# Tuning a nanobody against HyaE

The starting design was a 114-residue nanobody (VHH) modelled against hydrogenase-1 operon protein HyaE from Insolitispirillum peregrinum. Every structure and outcome described here is a computed prediction, with no experiment behind it.

Target sequence: MSVHLDRLQTLGATRLNAATVADFLTAPDCLILVPGNPTRVREANDAAVIFPDLVQAVQAATGRSLAVGFLPSEDETEALRAELGVLAYPCVIAWRNGAFAGVVAHLRPWSEYVSETTALFPAVAA

Starting nanobody: QVQLVETGGGLVQPGGSLRLSCTASGFTLRTGVSTWYRQAPGKQRELVAVILTGLGLTNYTDSVRGRFTISRDNTKNMVYLQMNSLKPEDTAVYYCNVGAADSWGQGTQVTVSS

The two are predicted to dock like this:
């Protein structure tokens, strides 16, 4: 888990915690990975591995630049996960301009994962 | 069903202060993200301030940082925006949004004019 999350951070994703979350949520379009604990959530590592590809596909489909973050399943982030309404693992959560825009719970077949996530961000007019 | 009521707007001179209130019904503010927005005539609605109501974490758009303060009273189910050092460019209808609500209230008009 931590190797995959470290990779996300190296690729430019924001590690969300009490110090970063309020600034992160002010971005126009936010996508947040919540992988879950890999000892309890078998798909947690897979969700973290595919997340960069999902982001790239959603940006391509919508024409939007997403602020990208992840919310690790640690004790210190439990209250923050509750604030953001996390109910399932793994999930990706969309926030747009300071408001909840939706969630895609659990891993999905790839085309469904892209289409459901894309639907949370209306396309930018060409 | 969630209903939102914004109050506290009015006409003030530059440098003045106003305190806006957002009351939500059918919804509890114990946790979640609440946000104040504003919309000036002919412009898009813009984010002003955000608060995570359980943890008390806040942030602001740059144009209001240091002048506006977002806060909450979870026991009264209210979110506030204290606006100090008001400028003519702060003139707008102000709206709140609480959590995942898609509903918008009518807003409250703030007019800063000499």
């Amino acid at each position: 888990m931590s190797v995959h999350l470290d990779r996300l951070q190296t690729l430019g994703a924001t590690r969300l915690n009490a110090a970063t979350v309020a600034d992160f949520l002010t971005a126009p379009d936010c996508l947040i990975l919540v992988p879950g604990n890999p000892t309890r959530v078998r798909e947690a590592n897979d969700a973290a591995v595919i997340f960069p590809d999902l982001v790239q596909a959603v940006q391509a489909a919508t024409g939007r630049s997403l602020a990208v973050g992840f919310l690790p399943s640690e004790d210190e982030t439990e209250a923050l996960r509750a604030e953001l309404g996390v109910l399932a693992y793994p999930c990706v959560i969309a926030w747009r301009n300071g408001a909840f825009a939706g969630v895609v719970a659990h891993l999905r077949p790839w085309s469904e994962y892209v289409s459901e996530t894309t639907a949370l961000f209306p396309a930018v007019a060409a | 069903q969630v209903q939102l009521v914004e109050t506290g707007g009015g006409l003030v001179q530059p440098g003045g202060s106003l305190r806006l209130s957002c009351t939500a019904s059918g919804f509890t503010l114990r946790t979640g993200v609440s946000t104040w927005y504003r919309q000036a005539p002919g412009k898009q609605r813009e984010l002003v301030a955000v608060i995570l109501t359980g943890l008390g974490l806040t942030n602001y758009t740059d144009s209001v940082r240091g002048r506006f303060t977002i806060s909450r009273d979870n026991t009264k189910n209210m979110v506030y925006l204290q606006m100090n050092s008001l400028k003519p460019e702060d003139t707008a209808v102000y709206y709140c949004n609480v959590g995942a609500a898609d509903s918008w209230g009518q807003g409250t008009q703030v007019t800063v004019s000499s």

Residues are numbered sequentially along each chain, not by an antibody scheme.

The nanobody sat across two target helices, one carrying Val21 to Thr26 and the other Ala79 to Leu84. Its CDR1 and CDR2 loops converged on the target's Glu83, which formed hydrogen bonds with the backbones of binder residues Gly32, Thr53, Gly54 and Leu55. In CDR1, Thr31 leaned on that glutamate, and Val33 lay against the target's Leu25 and Trp95. In CDR2, Leu52 reached the target's Val21, Ala22 and Glu83. The binder's Thr35 and framework Tyr37 hydrogen-bonded to the backbone of a target loop, at Gly98 and Asn97 respectively, while framework Leu47 rested on the target's Thr26.

Each round made one mutation in the parent sequence, meaning the best nanobody so far, and compared the variant with it.

## CDR2 against the target's helices

In round 1, proline in place of Leu57 seemed to hurt predicted binding. The leucine had rested against Ala18 in a target loop, whereas proline only grazed Ala18 and Ala22. Proline's ring folds back onto its own backbone, so it probably lacked the reach to keep that nonpolar contact.

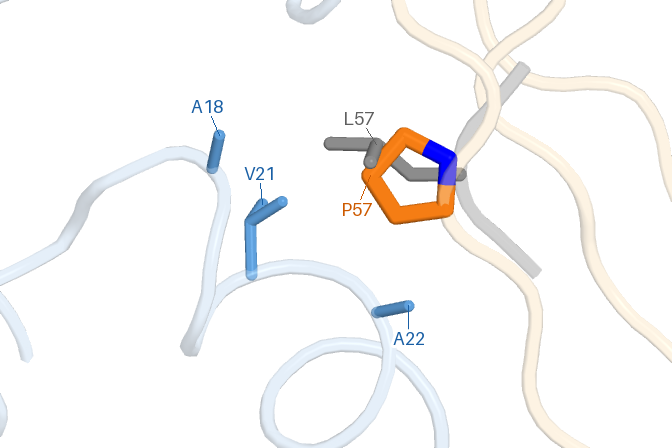
Proline in place of Leu57 near the target's Ala18, Val21 and Ala22, with the old side chain in gray, the new one in orange and target residues in blue. Throughout, dashed lines are the polar contacts of just the one model drawn; the text counts only contacts that most of the models share.

Round 2 put asparagine in place of Val50, and the modelled hold on the target was far looser than the parent's. Valine had only brushed the target's Ala22 and Thr26, yet the variant could not be placed reliably. A polar amide may have been costly here, since burying one usually requires hydrogen-bond partners to replace the water it loses.

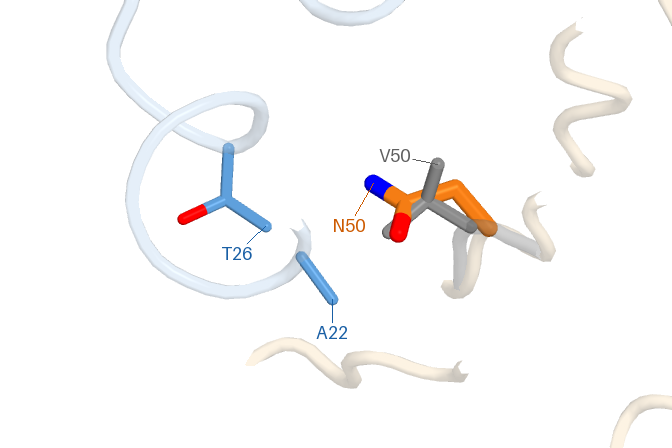
Asparagine in place of Val50, overlaid on the parent's pose beside the target's Ala22 and Thr26.

For round 3, with lysine in place of Leu55, the predicted outcome was a large loss of affinity. The leucine had nestled against the target's Ala79, Leu80 and Glu83, and the variant had no dependable binding position. Lysine might seem a natural partner for a glutamate, but it probably brought a charge onto a surface better suited to hydrocarbon.

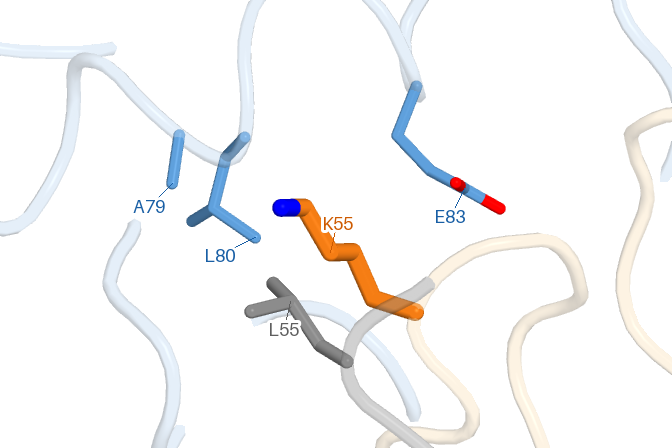
Lysine in place of Leu55, with the target's Ala79, Leu80 and Glu83.

With glycine in place of Leu55 in round 4, the binder was predicted to fall far short of the parent. No trustworthy pose emerged. Glycine can still offer a backbone hydrogen bond, so the likely costs were the missing side chain over the target's Ala79 and Leu80 and a floppier loop.

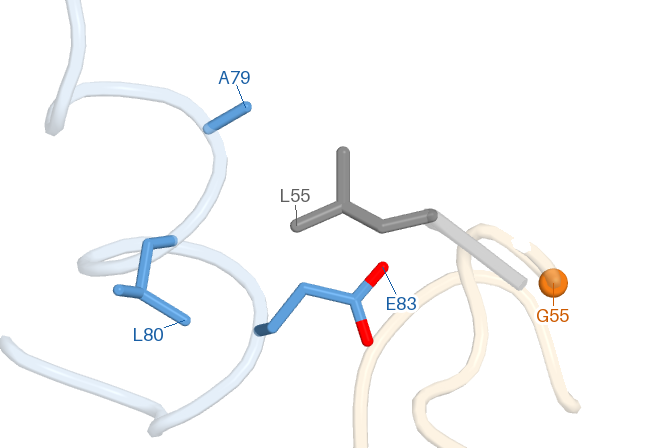
Glycine in place of Leu55, superimposed on the parent's pose near the target's Ala79, Leu80 and Glu83.

## The loops around the target's Glu83

In round 5, serine in place of Thr31 seemed to do little to predicted binding. This CDR1 position traded its contact with the target's Glu83 for Leu84 and Trp95. The binder's Gly32 now bonded to the backbone of Glu83, its Arg30 met the target's Phe100, and its Leu55 lost touch with the target's Ala79. These gains and losses may have cancelled, and threonine stayed.

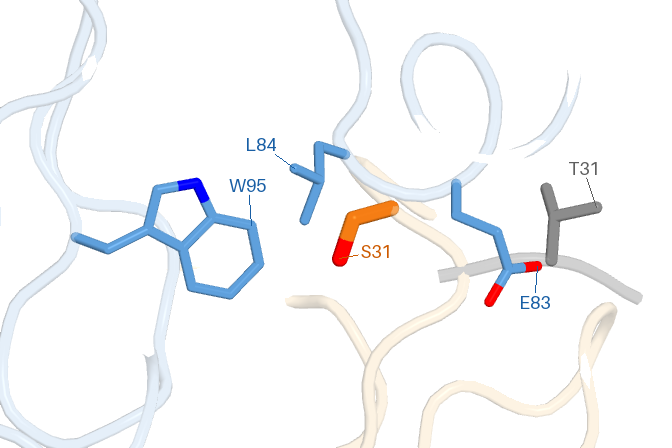
Serine in place of Thr31 by the target's Glu83, Leu84 and Trp95, with the parent overlaid on the new pose.

Round 6 put valine in place of Thr53, and the modelled grip was firmer than the parent's. The threonine's backbone had hydrogen-bonded to the target's Glu83, which valine scarcely touched, so the contacts did not explain the gain. Valine has nearly the same shape, with a methyl replacing the hydroxyl, and may have suited the CDR2 loop itself. Val53 entered the parent sequence.

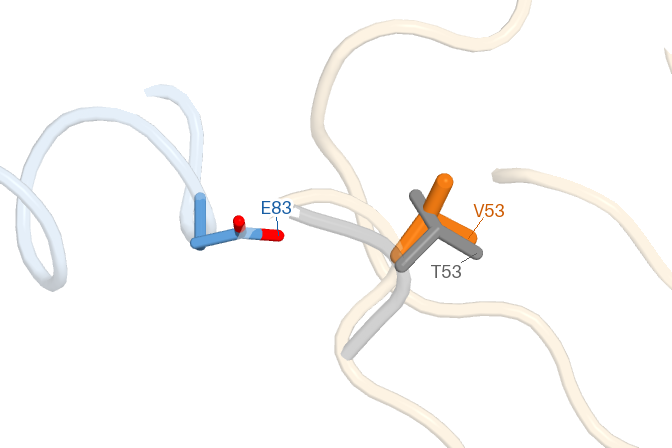
Valine in place of Thr53, next to the target's Glu83.

## CDR2 from Leu25 to Asp23 of the target

For round 7, with isoleucine in place of Val50, the prediction was a gain of affinity. Where valine had just skimmed the target's Ala22 and Thr26, isoleucine settled against Leu25, although the binder's Val33 gave up its own contact with that leucine. The extra carbon probably filled a small hydrophobic gap while preserving valine's branched shape. Ile50 was carried forward alongside Val53.

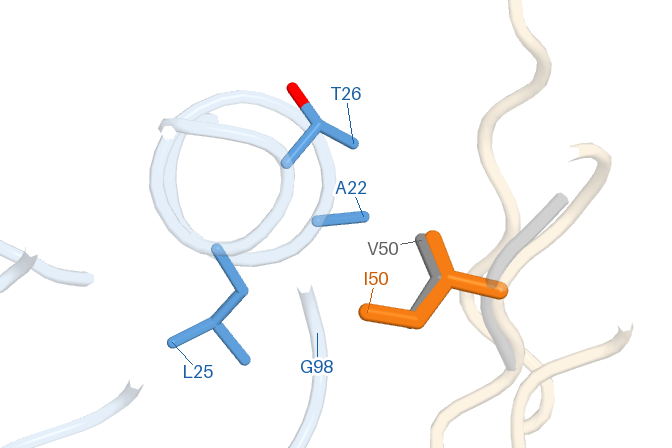
Isoleucine in place of Val50, among the target's Ala22, Leu25, Thr26 and Gly98.

With tyrosine in place of Leu55 in round 8, the binder was predicted to do much worse than the parent. Tyrosine kept leucine's contacts with the target's Ala79, Leu80 and Glu83, including the backbone hydrogen bond, and the binder's Val53 gained a backbone bond to Glu83. Nothing in these contacts accounted for the drop. The broad, rigid ring may have touched the same residues while fitting them less well.

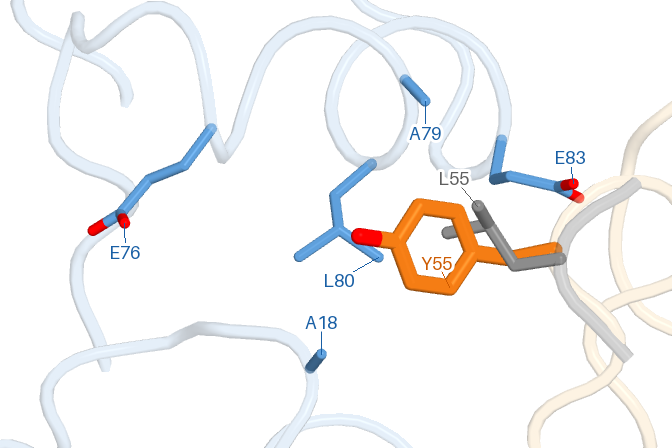
Tyrosine in place of Leu55, with the target's Ala18, Glu76, Ala79, Leu80 and Glu83.

In round 9, serine in place of Asn59 seemed to help predicted binding. The asparagine had lain against the target's Ala22, Asp23 and Thr26 and hydrogen-bonded to Asp23. Serine kept all of this except the Thr26 contact. A short hydroxyl side chain plausibly satisfied the aspartate with less crowding against the helix, and Ser59 joined the parent sequence.

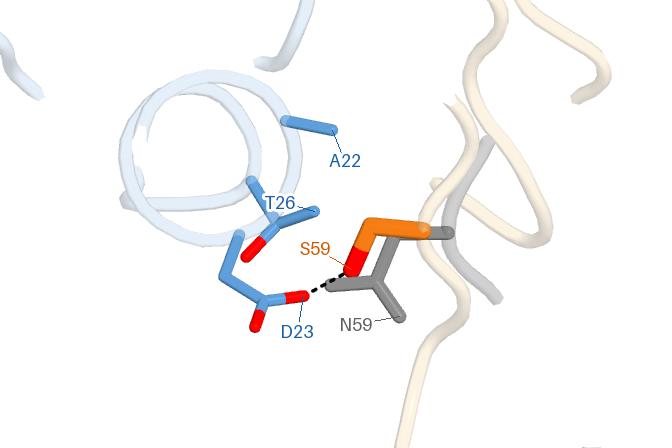
Serine in place of Asn59, facing the target's Ala22, Asp23 and Thr26.

Round 10 put asparagine in place of Leu55, and the computed hold was looser than the parent's. The backbone bond to the target's Glu83 survived, but the side chain no longer lay against Ala79, Leu80 or Glu83. The binder's Thr31 picked up a contact with the target's Ala82. Asparagine is close to leucine in size, which suggested that this spot also needed nonpolar character.

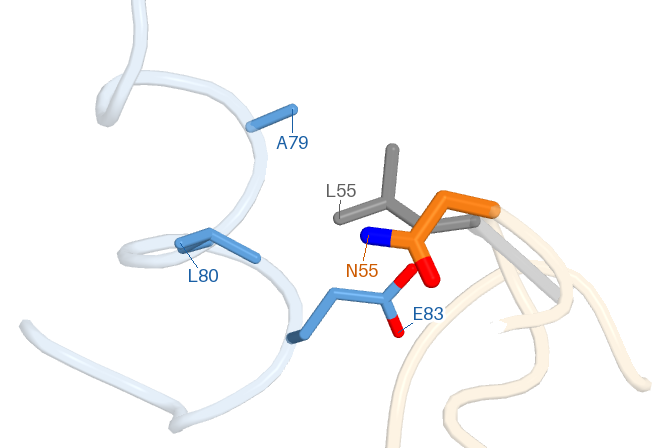
Asparagine in place of Leu55, beside the target's Ala79, Leu80 and Glu83.

## Around the target's Glu83 and Asp23

For round 11, with phenylalanine in place of Gly32, the predicted outcome was a steep loss of affinity. Glycine's backbone had bonded to the target's Glu83; phenylalanine pressed against that residue and bonded to its backbone. The binder's Thr31 lost its Glu83 contact, while its Arg30 reached the target's Phe100. Similar shifts had been harmless in round 5, so the likelier problem was the ring's bulk or the loss of glycine's backbone freedom in CDR1.

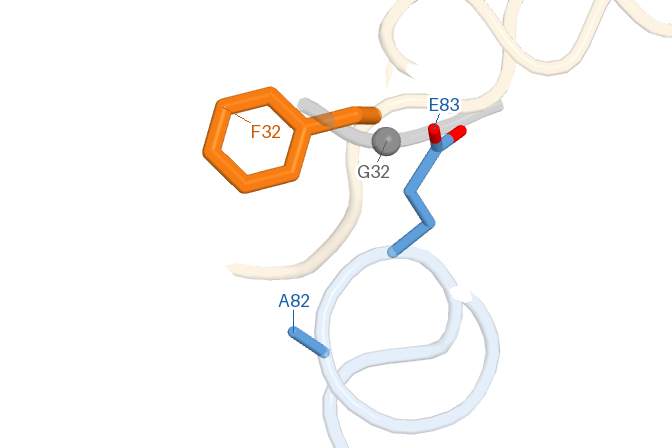
Phenylalanine in place of Gly32, near the target's Ala82 and Glu83.

With arginine in place of Ser59 in round 12, the binder underperformed the parent in the prediction. Arginine kept the contacts with the target's Ala22 and Asp23, formed a salt bridge with Asp23 where serine had a hydrogen bond, and extended to Thr26. The charge pairing may not have repaid the cost of immobilizing a long side chain and stripping away its water.

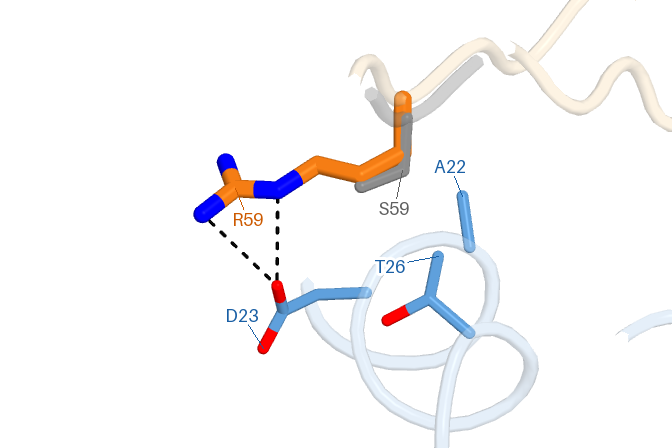
Arginine in place of Ser59, with the target's Ala22, Asp23 and Thr26.

In round 13, tryptophan in place of Ser59 seemed to weaken predicted binding. It too hydrogen-bonded to the target's Asp23 and covered Ala22, Asp23 and Thr26. Elsewhere, the binder's Val33 regained the target's Leu25, and its Leu47 met the target's Asn97. Asparagine, arginine and tryptophan had all reached Thr26 and all fared worse than serine, suggesting that a compact side chain mattered more here than added contact.

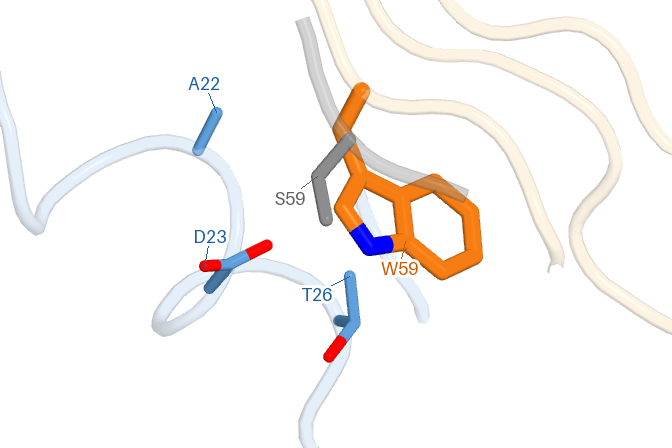
Tryptophan in place of Ser59, against the target's Ala22, Asp23 and Thr26.

Round 14 put asparagine in place of Thr31, and the modelled hold was neither appreciably firmer nor looser than the parent's. Asparagine leaned on the target's Glu83 just as threonine had. Together with the serine result, this suggested that the position tolerated various small polar residues. Threonine was retained.

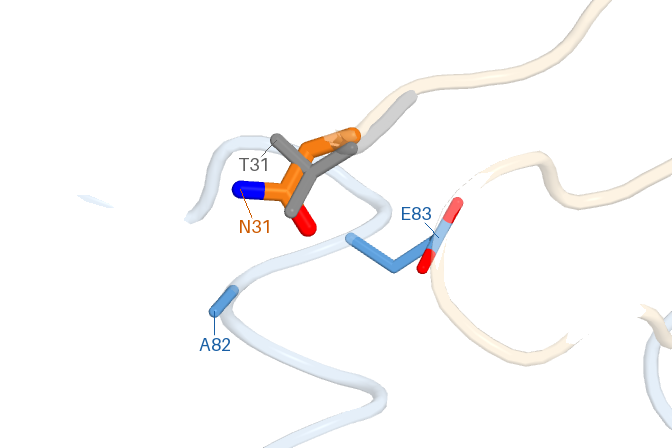
Asparagine in place of Thr31, by the target's Ala82 and Glu83.

## The target's Leu25 patch and the flanks of CDR2

For round 15, with methionine in place of Val33, the prediction was a large loss of affinity. Valine had sat against Trp95 on a target strand, and the variant yielded no credible complex. Both side chains are nonpolar, so the longer methionine probably overfilled the space beneath CDR1.

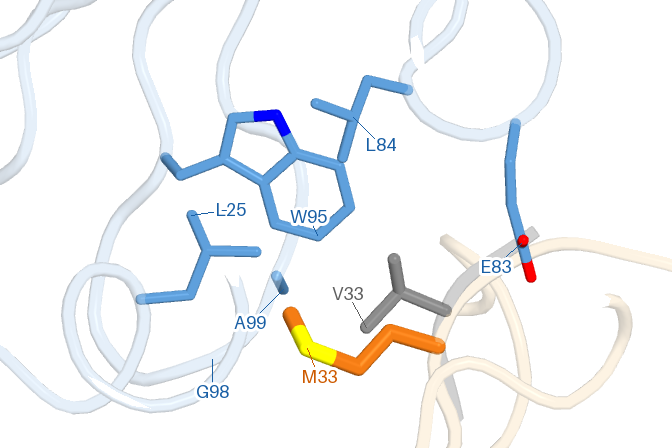
Methionine in place of Val33, among the target's Leu25, Glu83, Leu84, Trp95, Gly98 and Ala99.

With phenylalanine in place of Ile50 in round 16, the binder was predicted to trail the parent by a wide margin. Isoleucine had fitted against the target's Leu25, but the variant's position on the target was uncertain. The gap that welcomed a step up from valine was apparently too small for an aromatic ring.

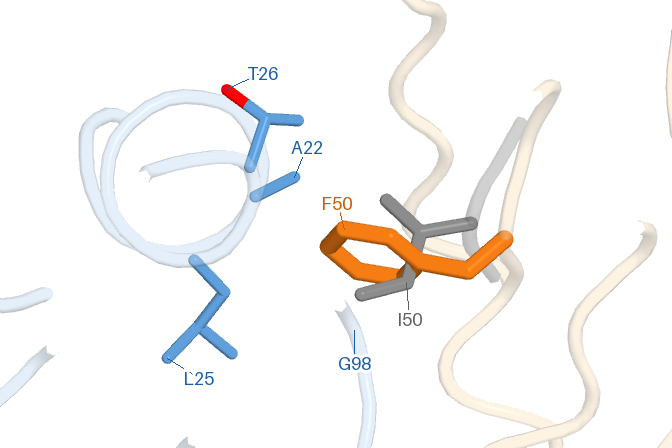
Phenylalanine in place of Ile50, with the target's Ala22, Leu25, Thr26 and Gly98.

In round 17, leucine in place of Thr58 seemed to hurt predicted binding. Both residues made only glancing contact with the target's Ala22, but the binder's Leu52 lost its contact with the target's Val21. The effect may therefore have been indirect, through a small shift in how CDR2 lay on the helix.

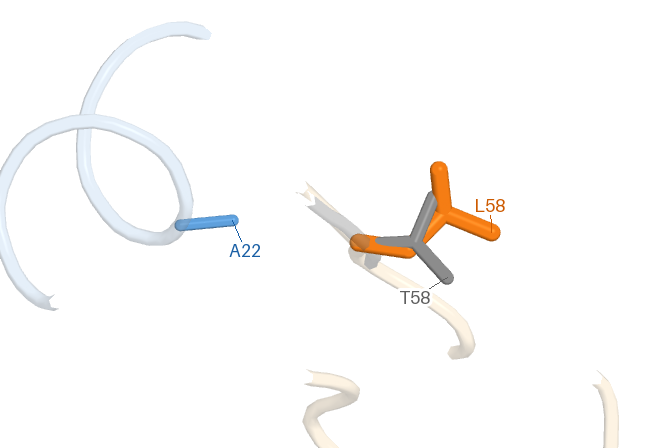
Leucine in place of Thr58, near the target's Ala22.

Round 18 put aspartate in place of Leu55, and the computed grip was much looser than the parent's. No reliable pose was found. Aspartate offered little to cover the target's Ala79 and Leu80 as leucine had, and its negative charge probably repelled Glu83, which could explain why it cost more than the neutral asparagine.

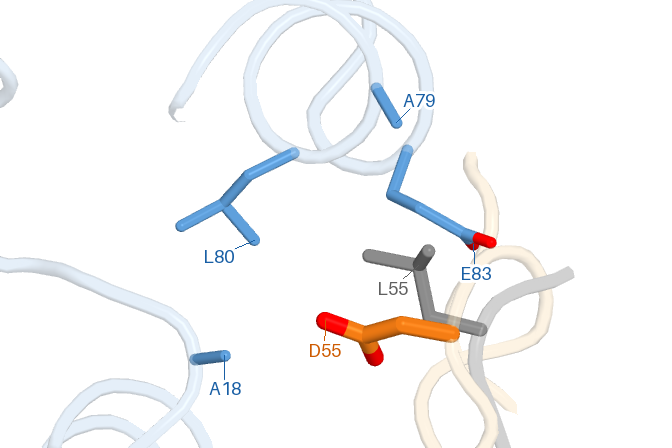
Aspartate in place of Leu55, overlaid on the parent's pose with the target's Ala18, Ala79, Leu80 and Glu83.

For round 19, with lysine in place of Ile50, the predicted outcome was a severe loss of affinity. The variant could not be docked convincingly. Lysine would have brought a long, charged side chain to where isoleucine met the target's Leu25. Like the earlier asparagine, it pointed to a site that was inhospitable to polar groups.

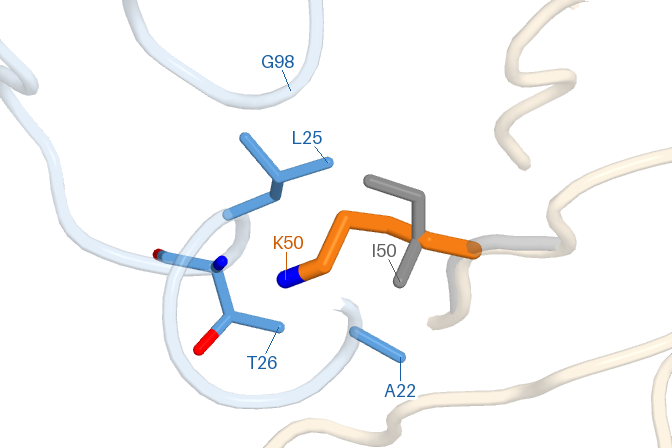
Lysine in place of Ile50, superimposed on the parent's pose beside the target's Ala22, Leu25, Thr26 and Gly98.

## The resulting complex

The best design carried valine in place of Thr53, isoleucine in place of Val50 and serine in place of Asn59, all modest changes in CDR2. It was predicted to bind far better than the starting nanobody, and its interface was modelled with confidence.

Best nanobody: QVQLVETGGGLVQPGGSLRLSCTASGFTLRTGVSTWYRQAPGKQRELVAIILVGLGLTSYTDSVRGRFTISRDNTKNMVYLQMNSLKPEDTAVYYCNVGAADSWGQGTQVTVSS

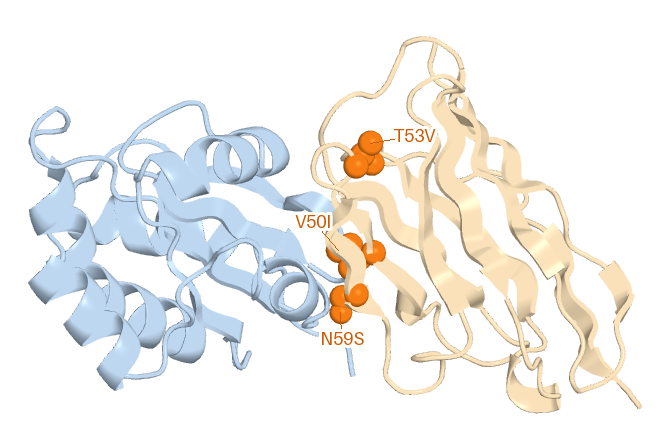
The whole final complex, with the target in pale blue, the nanobody in pale orange and the side chains that differ from the start as orange spheres.

## What HyaE wants from a binder

The predictions favored closely fitted aliphatic side chains over the target's nonpolar patches. Binder position 55, on the target's Ala79, Leu80 and Glu83, preferred leucine to every alternative tried. Position 50 did best with isoleucine against the target's Leu25. Position 33 preferred valine to methionine against the target's Trp95, and position 57 preferred leucine to proline against the target's Ala18.

The target's Glu83 was held by backbone hydrogen bonds from the binder's Gly32, Gly54 and Leu55, while its Asp23 was best served by a small hydrogen-bonding serine at position 59. Valine was favored over threonine at binder position 53 despite hardly touching the target, and position 31 accepted threonine, serine or asparagine. The binder's Thr35, Tyr37, Leu47, Leu52 and Gly54 also belonged to the final interface but were never mutated, so their preferences remained unknown.

The predictions argued against polar, charged or aromatic residues at binder positions 50 and 55, against glycine at 55, against extra bulk at 32, 33 and 59, and against leucine at 58. Added contacts, even a salt bridge, did not guarantee a predicted gain. This surface favored small adjustments in size and polarity.